Biochemist: The target is the transcriptional regulator BlaI from Actinomycetes: MTARKTTSRASRRTAARQTRPLPGLGELEAAIMDVVWRTDDAVRVRDVLDELEPLRKPAYTTVMTVMDNLYRKGWLSRELDGRAYSYQATRDRIQAATDALRELLADSGDPAAALLHFARSATTAESRALTRGLKERGRRR

The starting binder is a nanobody: QVQLVESGGGLVQAEGSLRLSCLVSGDISETYMLGWYRQAPGKQREFVARISSDGSTKYADSVRGRFTISKDNSKKTLYLQMGSLQPEDTAVYYCRLYQQDAYWGQGTQVTVSS

Co-folded model of the target and the binder:
């Protein structure tokens, strides 16, 4: 979420529909991953290009290079499908976000303390989600 | 290097059930998705199901409520429980790992007689 909601006045960006790039993704990389995550099937470079914002479309070769970078970074899986690569995400969006969160905790030097601090300052919505998740884990163990 | 070996295919009557297994050798750590695909004679390989490292799942519409994907990390095994099988489910079933290069098993034949 990039914007704070202070009034009912609509901004040019709807904060609820726009997400910040996950750690490790630049702006174009994030836009490409958003396209890939919206698509249930594998995608080609042309499919991604067609889905990007028309007024700021990068060149085909730019999208191809960035998707190749995402593949090398482990964000995309690919397979040669006829004469062109077909790409799919290696993780869904929520899994990728969870992985990023775990990396931040691991890098904190004290994951338990970081989790405690987060929980003590959690919003109401975050508290409900954590409670549900912990209850579901306990029932499924 | 990762290797995938499917098993559990066979001949089954319509409305029957089968459980496919895919043994994954190598690191199947929690980062990447695993899935099942199938290829019927004369058709393109198609998606059946996938499972993320946290256990969340996605299914093709054609297997709605009939198939269940699961995994057992201790056995390094991916499963596909197939119920209410129909002749159109006849295909070679492939296990896939969603690493940078897609890894595929050799496939296991499922034949559903009417």
């Amino acid at each position: 979420m990039t914007a704070r909601k202070t009034t009912s006045r609509a901004s040019r960006r709807t904060a609820a529909r726009q997400t910040r790039p996950l750690p490790g993704l630049g702006e174009l990389e994030a836009a490409i991953m958003d396209v890939v995550w919206r698509t249930d099937d594998a995608v080609r470079v042309r499919d991604v290009l067609d889905e990007l914002e028309p007024l700021r479309k990068p060149a085909y070769t730019t999208v191809m290079t960035v998707m190749d970078n995402l593949y090398r970074k482990g964000w995309l899986s690919r397979e040669l499908d006829g004469r062109a690569y077909s790409y799919q995400a290696t993780r869904d969006r929520i899994q990728a976000a969870t992985d990023a969160l775990r990396e931040l905790l691991a890098d904190s030097g004290d994951p338990a303390a970081a989790l405690l601090h987060f929980a003590r300052s959690a919003t109401t919505a975050e508290s409900r989600a954590l409670t549900r998740g912990l209850k579901e884990r306990g029932r499924r163990r | 290097q990762v290797q995938l070996v499917e098993s559990g295919g066979g001949l089954v009557q319509a409305e029957g059930s089968l459980r496919l297994s895919c043994l994954v050798s190598g690191d199947i750590s929690e980062t990447y998705m695993l899935g099942w695909y199938r290829q019927a004679p004369g058709k393109q390989r198609e998606f059946v199901a996938r499972i993320s490292s946290d256990g969340s799942t996605k299914y093709a519409d054609s297997v709605r409520g009939r198939f269940t994907i699961s995994k057992d990390n201790s056995k390094k095994t991916l499963y596909l429980q197939m119920g209410s099988l129909q002749p159109e489910d006849t295909a070679v079933y492939y296990c896939r790992l969603y690493q940078q290069d897609a890894y595929w098993g050799q496939g296991t034949q499922v034949t559903v007689s009417s």

How does it sit?

Structural biologist: All the structures and outcomes here are computed, with no experiment to confirm them. Numbering runs sequentially along each chain, not by an antibody scheme. The nanobody's CDR3 lies along the target's strand at S77 and R78, reaching helical Y71. CDR1 rests on the target's T90 and R91, and CDR2 meets D40, D92 and Q95. Framework R45 and W104 hold the target's E79. This design is our first template.

Biochemist: What does R50K/D101R do?

Structural biologist: Predicted binding is reduced. The binder's R50 only grazes target D40 and Q88, while D101 hydrogen-bonds to target Y71. The variant has no reliable placement. Reversing the charge at 101 may cost that bond, but the substitutions cannot be separated.

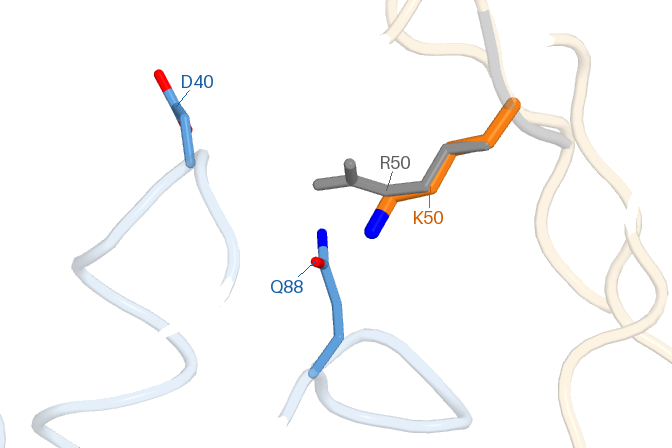
R50K near target D40 and Q88, overlaid on the earlier pose, with the old side chain gray, the new one orange and target residues blue. Throughout, dashed lines are the polar contacts of just the one model drawn; the discussion ignores those that don't recur across predictions.

Biochemist: And Y32L/R50S/Q99N?

Structural biologist: This variant is predicted to diminish binding, and its pose is uncertain. In the template, Y32 has no steady contact, R50 has little, and Q99 bonds to target S77 through its backbone, which asparagine could also do. The contacts offer no clear explanation.

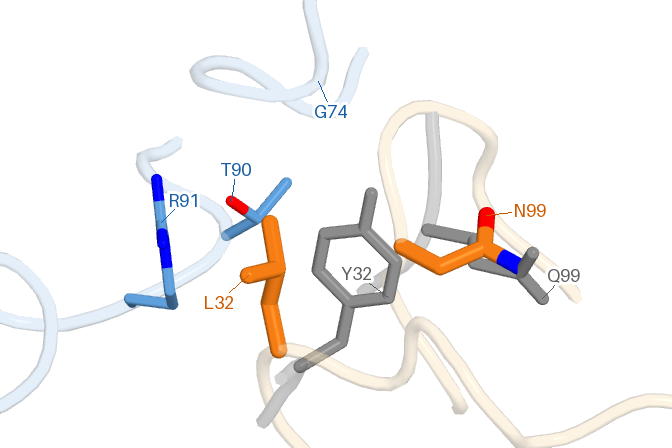
Q99N and Y32L overlaid on the earlier pose, with target G74, T90 and R91.

Biochemist: What about D101H alone?

Structural biologist: Predicted binding is reduced, with no dependable pose. Aspartate's compact carboxylate is a good acceptor for the hydroxyl of target Y71, and a bulkier, mostly neutral ring probably substitutes poorly.

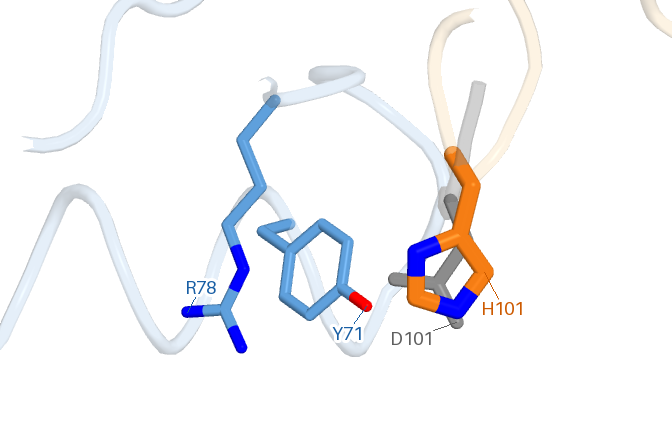
D101H with target Y71 and R78.

Biochemist: How does Y32A/M33Y/K58D fare?

Structural biologist: It is predicted to diminish binding. Y32 has no steady partner, but M33 lies against target T90 and R91, and K58 forms a salt bridge with target D40. The variant's position is unresolved. Aspartate could repel D40, or tyrosine could crowd methionine's space.

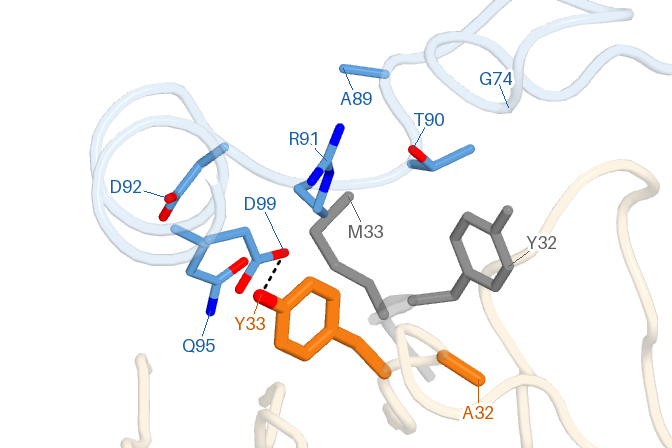
M33Y and Y32A with target T90, R91 and their neighbors.

Biochemist: What happens with K58R/Q100P?

Structural biologist: Predicted binding is improved, and this becomes the template. R58 keeps the salt bridge to target D40. P100 gives up glutamine's hydrogen bonds to the backbone of target Y71 and R72, but nestles against Y71, G74 and T90 and retains the backbone bond with R78. The binder's D101 now also leans on Y71. Proline may brace the loop while filling space, though either substitution could be responsible.

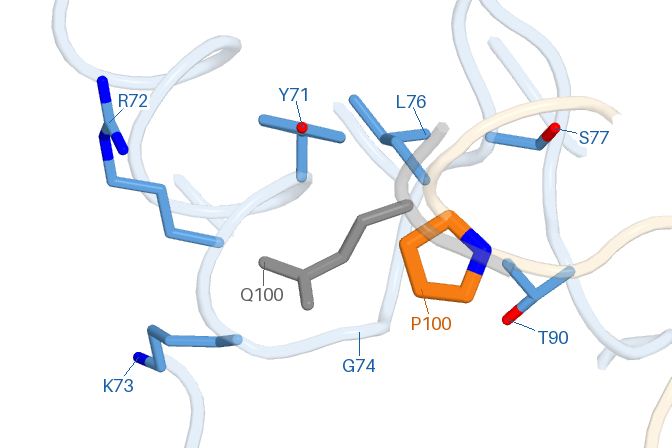
Q100P with target Y71, G74, T90 and nearby residues.

Biochemist: And T31L/M33L/R58T?

Structural biologist: Predicted binding is sharply reduced, and no pose is trustworthy. In the template, T31 touches target R91, while M33 lies on T90 and R91 and shares a backbone bond with T90. Branched leucines may fit poorly there, and threonine at 58 cannot form the salt bridge with D40.

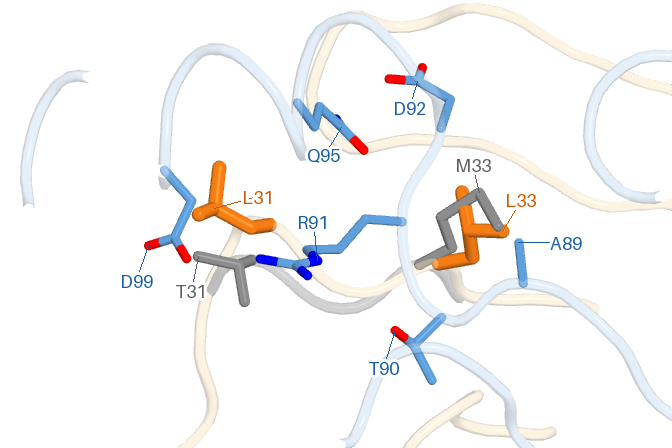
M33L and T31L beside target T90, R91, Q95 and D99.

Biochemist: What does T31Y do by itself?

Structural biologist: It is predicted to diminish binding greatly. A large ring replaces the small threonine against target R91, and the nanobody has no clear placement. This template may not accommodate the ring, though the contacts don't show why.

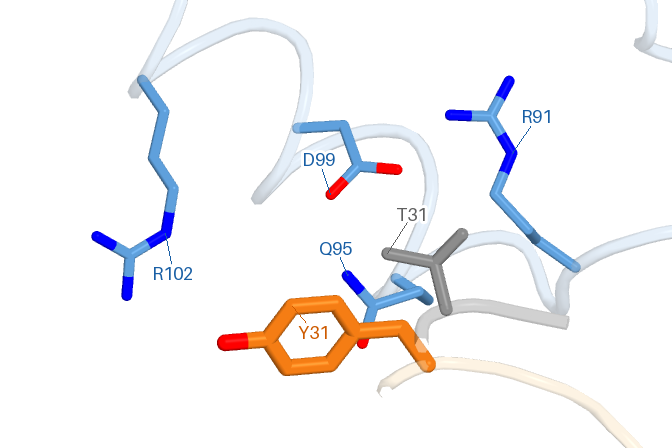
T31Y with target R91, Q95, D99 and R102.

Biochemist: What about S56L?

Structural biologist: This substitution is predicted to boost binding, so it joins the template. By now S56 only brushes target D92. Leucine instead rests against R4, near the target's N-terminus. It plausibly offers useful nonpolar surface where the hydroxyl was contributing little.

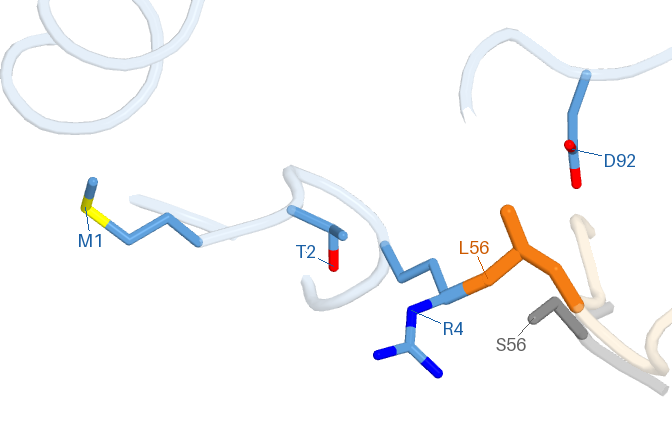
S56L with target M1, T2, R4 and D92.

Biochemist: How does T31Y/Y98R come out?

Structural biologist: Predicted binding is greatly reduced. The template's T31 meets target R91, and its Y98 ring lies on target Q88 and T90. With both replaced, the pose is uncertain, and I cannot apportion the loss.

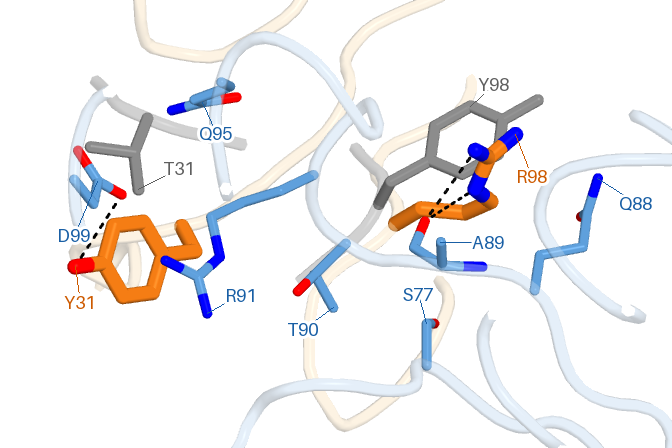
T31Y and Y98R with target Q88, T90, R91 and surrounding residues.

Biochemist: And D101E?

Structural biologist: It is predicted to diminish binding strongly. D101 both hydrogen-bonds to target Y71 and presses against it, whereas glutamate scarcely reaches it. The charge is the same, so side-chain length seems to matter: one extra methylene probably misplaces the carboxylate.

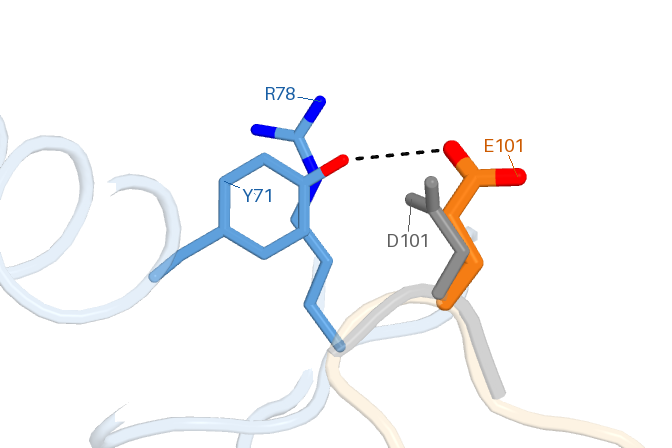
D101E with target Y71 and R78.

Biochemist: What does E30D/T31Y/L34T do?

Structural biologist: Predicted binding is improved, giving a new template. Where threonine only touched target R91, Y31 lies against and hydrogen-bonds to both R91 and D99, and its backbone bonds to Q95. The binder's F47 gains contact with target D40, and L56 with I94. Meanwhile S52 loses D92, and R50 loses a bond to D40's backbone.

Positions 30 and 34 have no steady target contact before or after. Since T31Y alone fares badly in an earlier template, they may help CDR1 present the ring, although L56 also differs between those backgrounds.

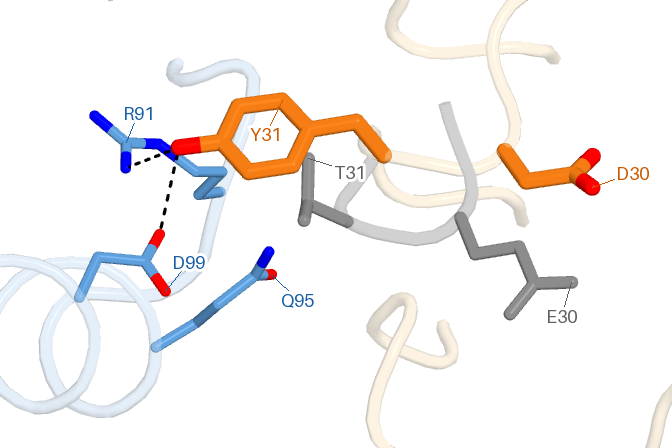
T31Y and E30D with target R91, Q95 and D99.

Biochemist: What about Y98R/A102G?

Structural biologist: Predicted binding is markedly reduced, without a reliable pose. The template's Y98 rests on target T90, and A102 shares a backbone bond with target R78. Arginine removes the ring, and glycine may loosen that backbone pairing.

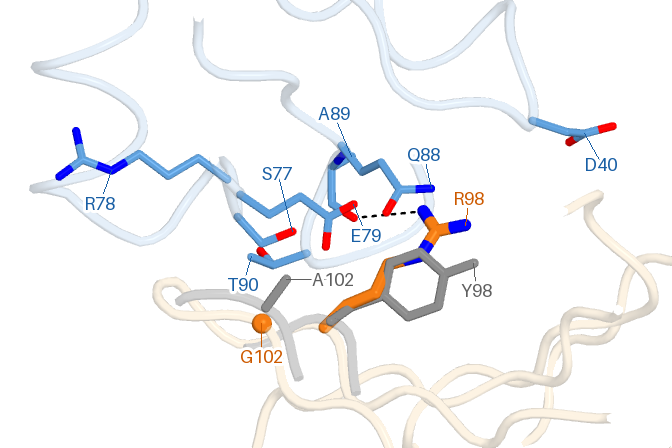
Y98R and A102G with target R78, Q88, T90 and their neighbors.

Biochemist: And S29F/Y98R/Q99T?

Structural biologist: This variant is predicted to diminish binding. R98 keeps contact with target T90, adds Q88 and bonds to A89's backbone. T99 preserves the backbone bond to S77, and position 29 has no steady contact either way. Elsewhere, the binder's D30, R50 and S53 gain bonds involving backbone, but Y31 and S53 lose theirs to target Q95, and F47 leaves D40. The new contacts apparently fail to compensate.

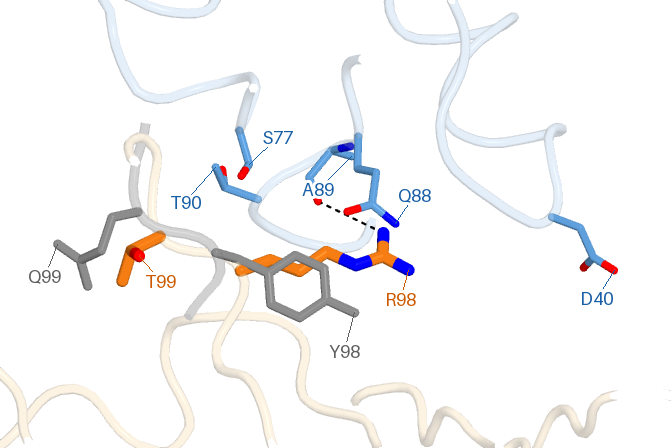
Y98R and Q99T with target D40, S77, Q88, A89 and T90.

Biochemist: How about Y98R/Q99T, keeping S29?

Structural biologist: Predicted binding is greatly reduced. R98 reaches target Q88 and A89's backbone but leaves T90, while T99 still bonds to S77. The binder also loses Y31's bond to target D99, L56's contact with I94 and A102's bond with R78. F29 thus seems to soften the loss in the previous variant, for no obvious reason.

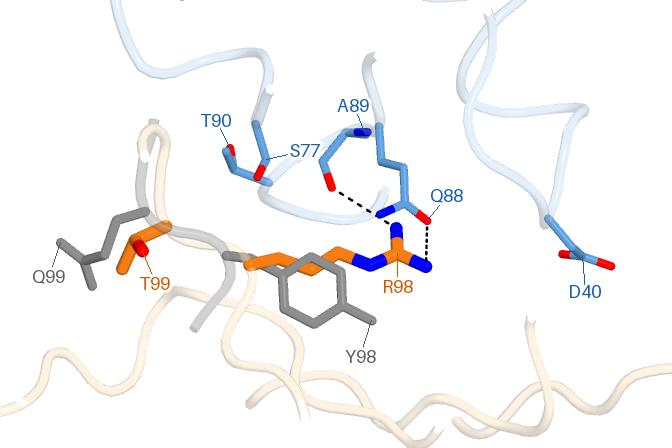
Y98R and Q99T beside target S77, Q88, A89, T90 and D40.

Biochemist: What does S53A do?

Structural biologist: Predicted binding is reduced. Serine hydrogen-bonds to target Q95, while alanine hardly meets it, and the binder's Y31 also stops resting against D99. That small hydroxyl appears to help seat the nanobody on this helix.

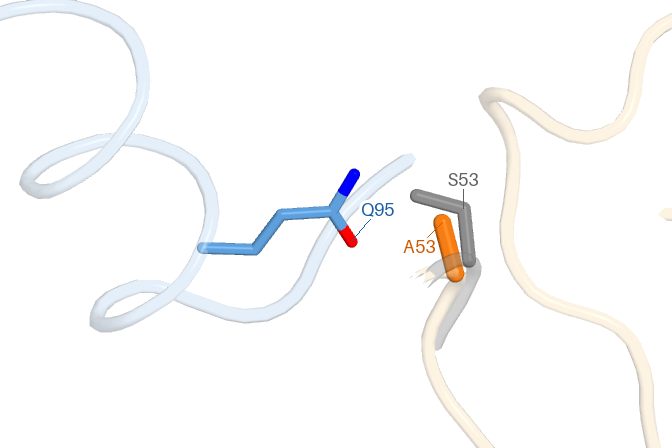
S53A with target Q95.

Biochemist: And Y98R alone?

Structural biologist: It is predicted to diminish binding severely, leaving the placement uncertain. This isolates the substitution, and suggests that a flexible, charged chain cannot replace tyrosine's flat ring against target T90.

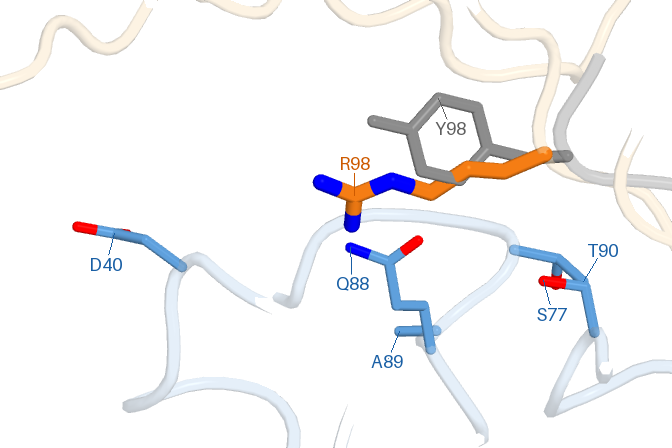
Y98R with target D40, S77, Q88, A89 and T90.

Biochemist: What about L56S/Y98R?

Structural biologist: Predicted binding is strongly reduced, with no settled pose. The variant removes both the leucine against target I94 and the ring against T90. Y98R alone gives a large loss, so serine's share is unclear.

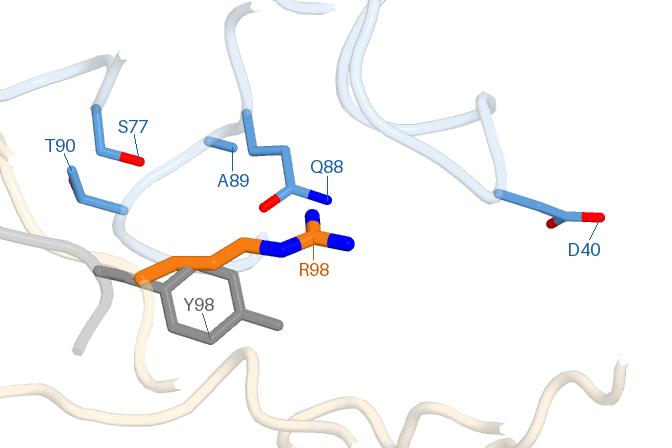
Y98R near target Q88, A89 and T90, with D40 and S77 also drawn.

Biochemist: Which design is best overall?

Structural biologist: The template carrying E30D/T31Y/L34T/S56L/K58R/Q100P. Its predicted binding is greatly improved over the start, and its interface is modelled with confidence. Its sequence is: QVQLVESGGGLVQAEGSLRLSCLVSGDISDYYMTGWYRQAPGKQREFVARISSDGLTRYADSVRGRFTISKDNSKKTLYLQMGSLQPEDTAVYYCRLYQPDAYWGQGTQVTVSS

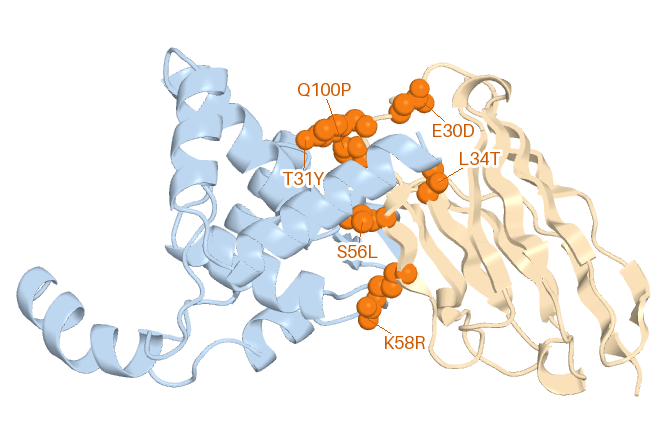
The whole final complex, with the target pale blue, the binder pale orange and side chains that differ from the start as orange spheres.

Biochemist: What does this target want from a binder?

Structural biologist: The predictions favor a CDR3 whose backbone bonds to target S77 and R78, with an aromatic ring at 98 against T90 and a short aspartate at 101 for Y71. Proline fits at 100, though it is only seen together with R58. Positive side chains at binder positions 45, 50 and 58 meet the target's acidic E79, D92 and D40, and W104 supports the E79 contact.

Around the target's T90 to D99 stretch, the predictions favor keeping M33, a small hydroxyl at 53 for Q95 and a nonpolar leucine at 56 near I94. Tyrosine at 31 bridges R91 and D99, but is favored only in the company of D30, T34 and L56. They argue against arginine at 98, larger side chains at 101 and losing the hydroxyl at 53. Variants lacking the positive charge at 58 also fare worse, though each carries other substitutions.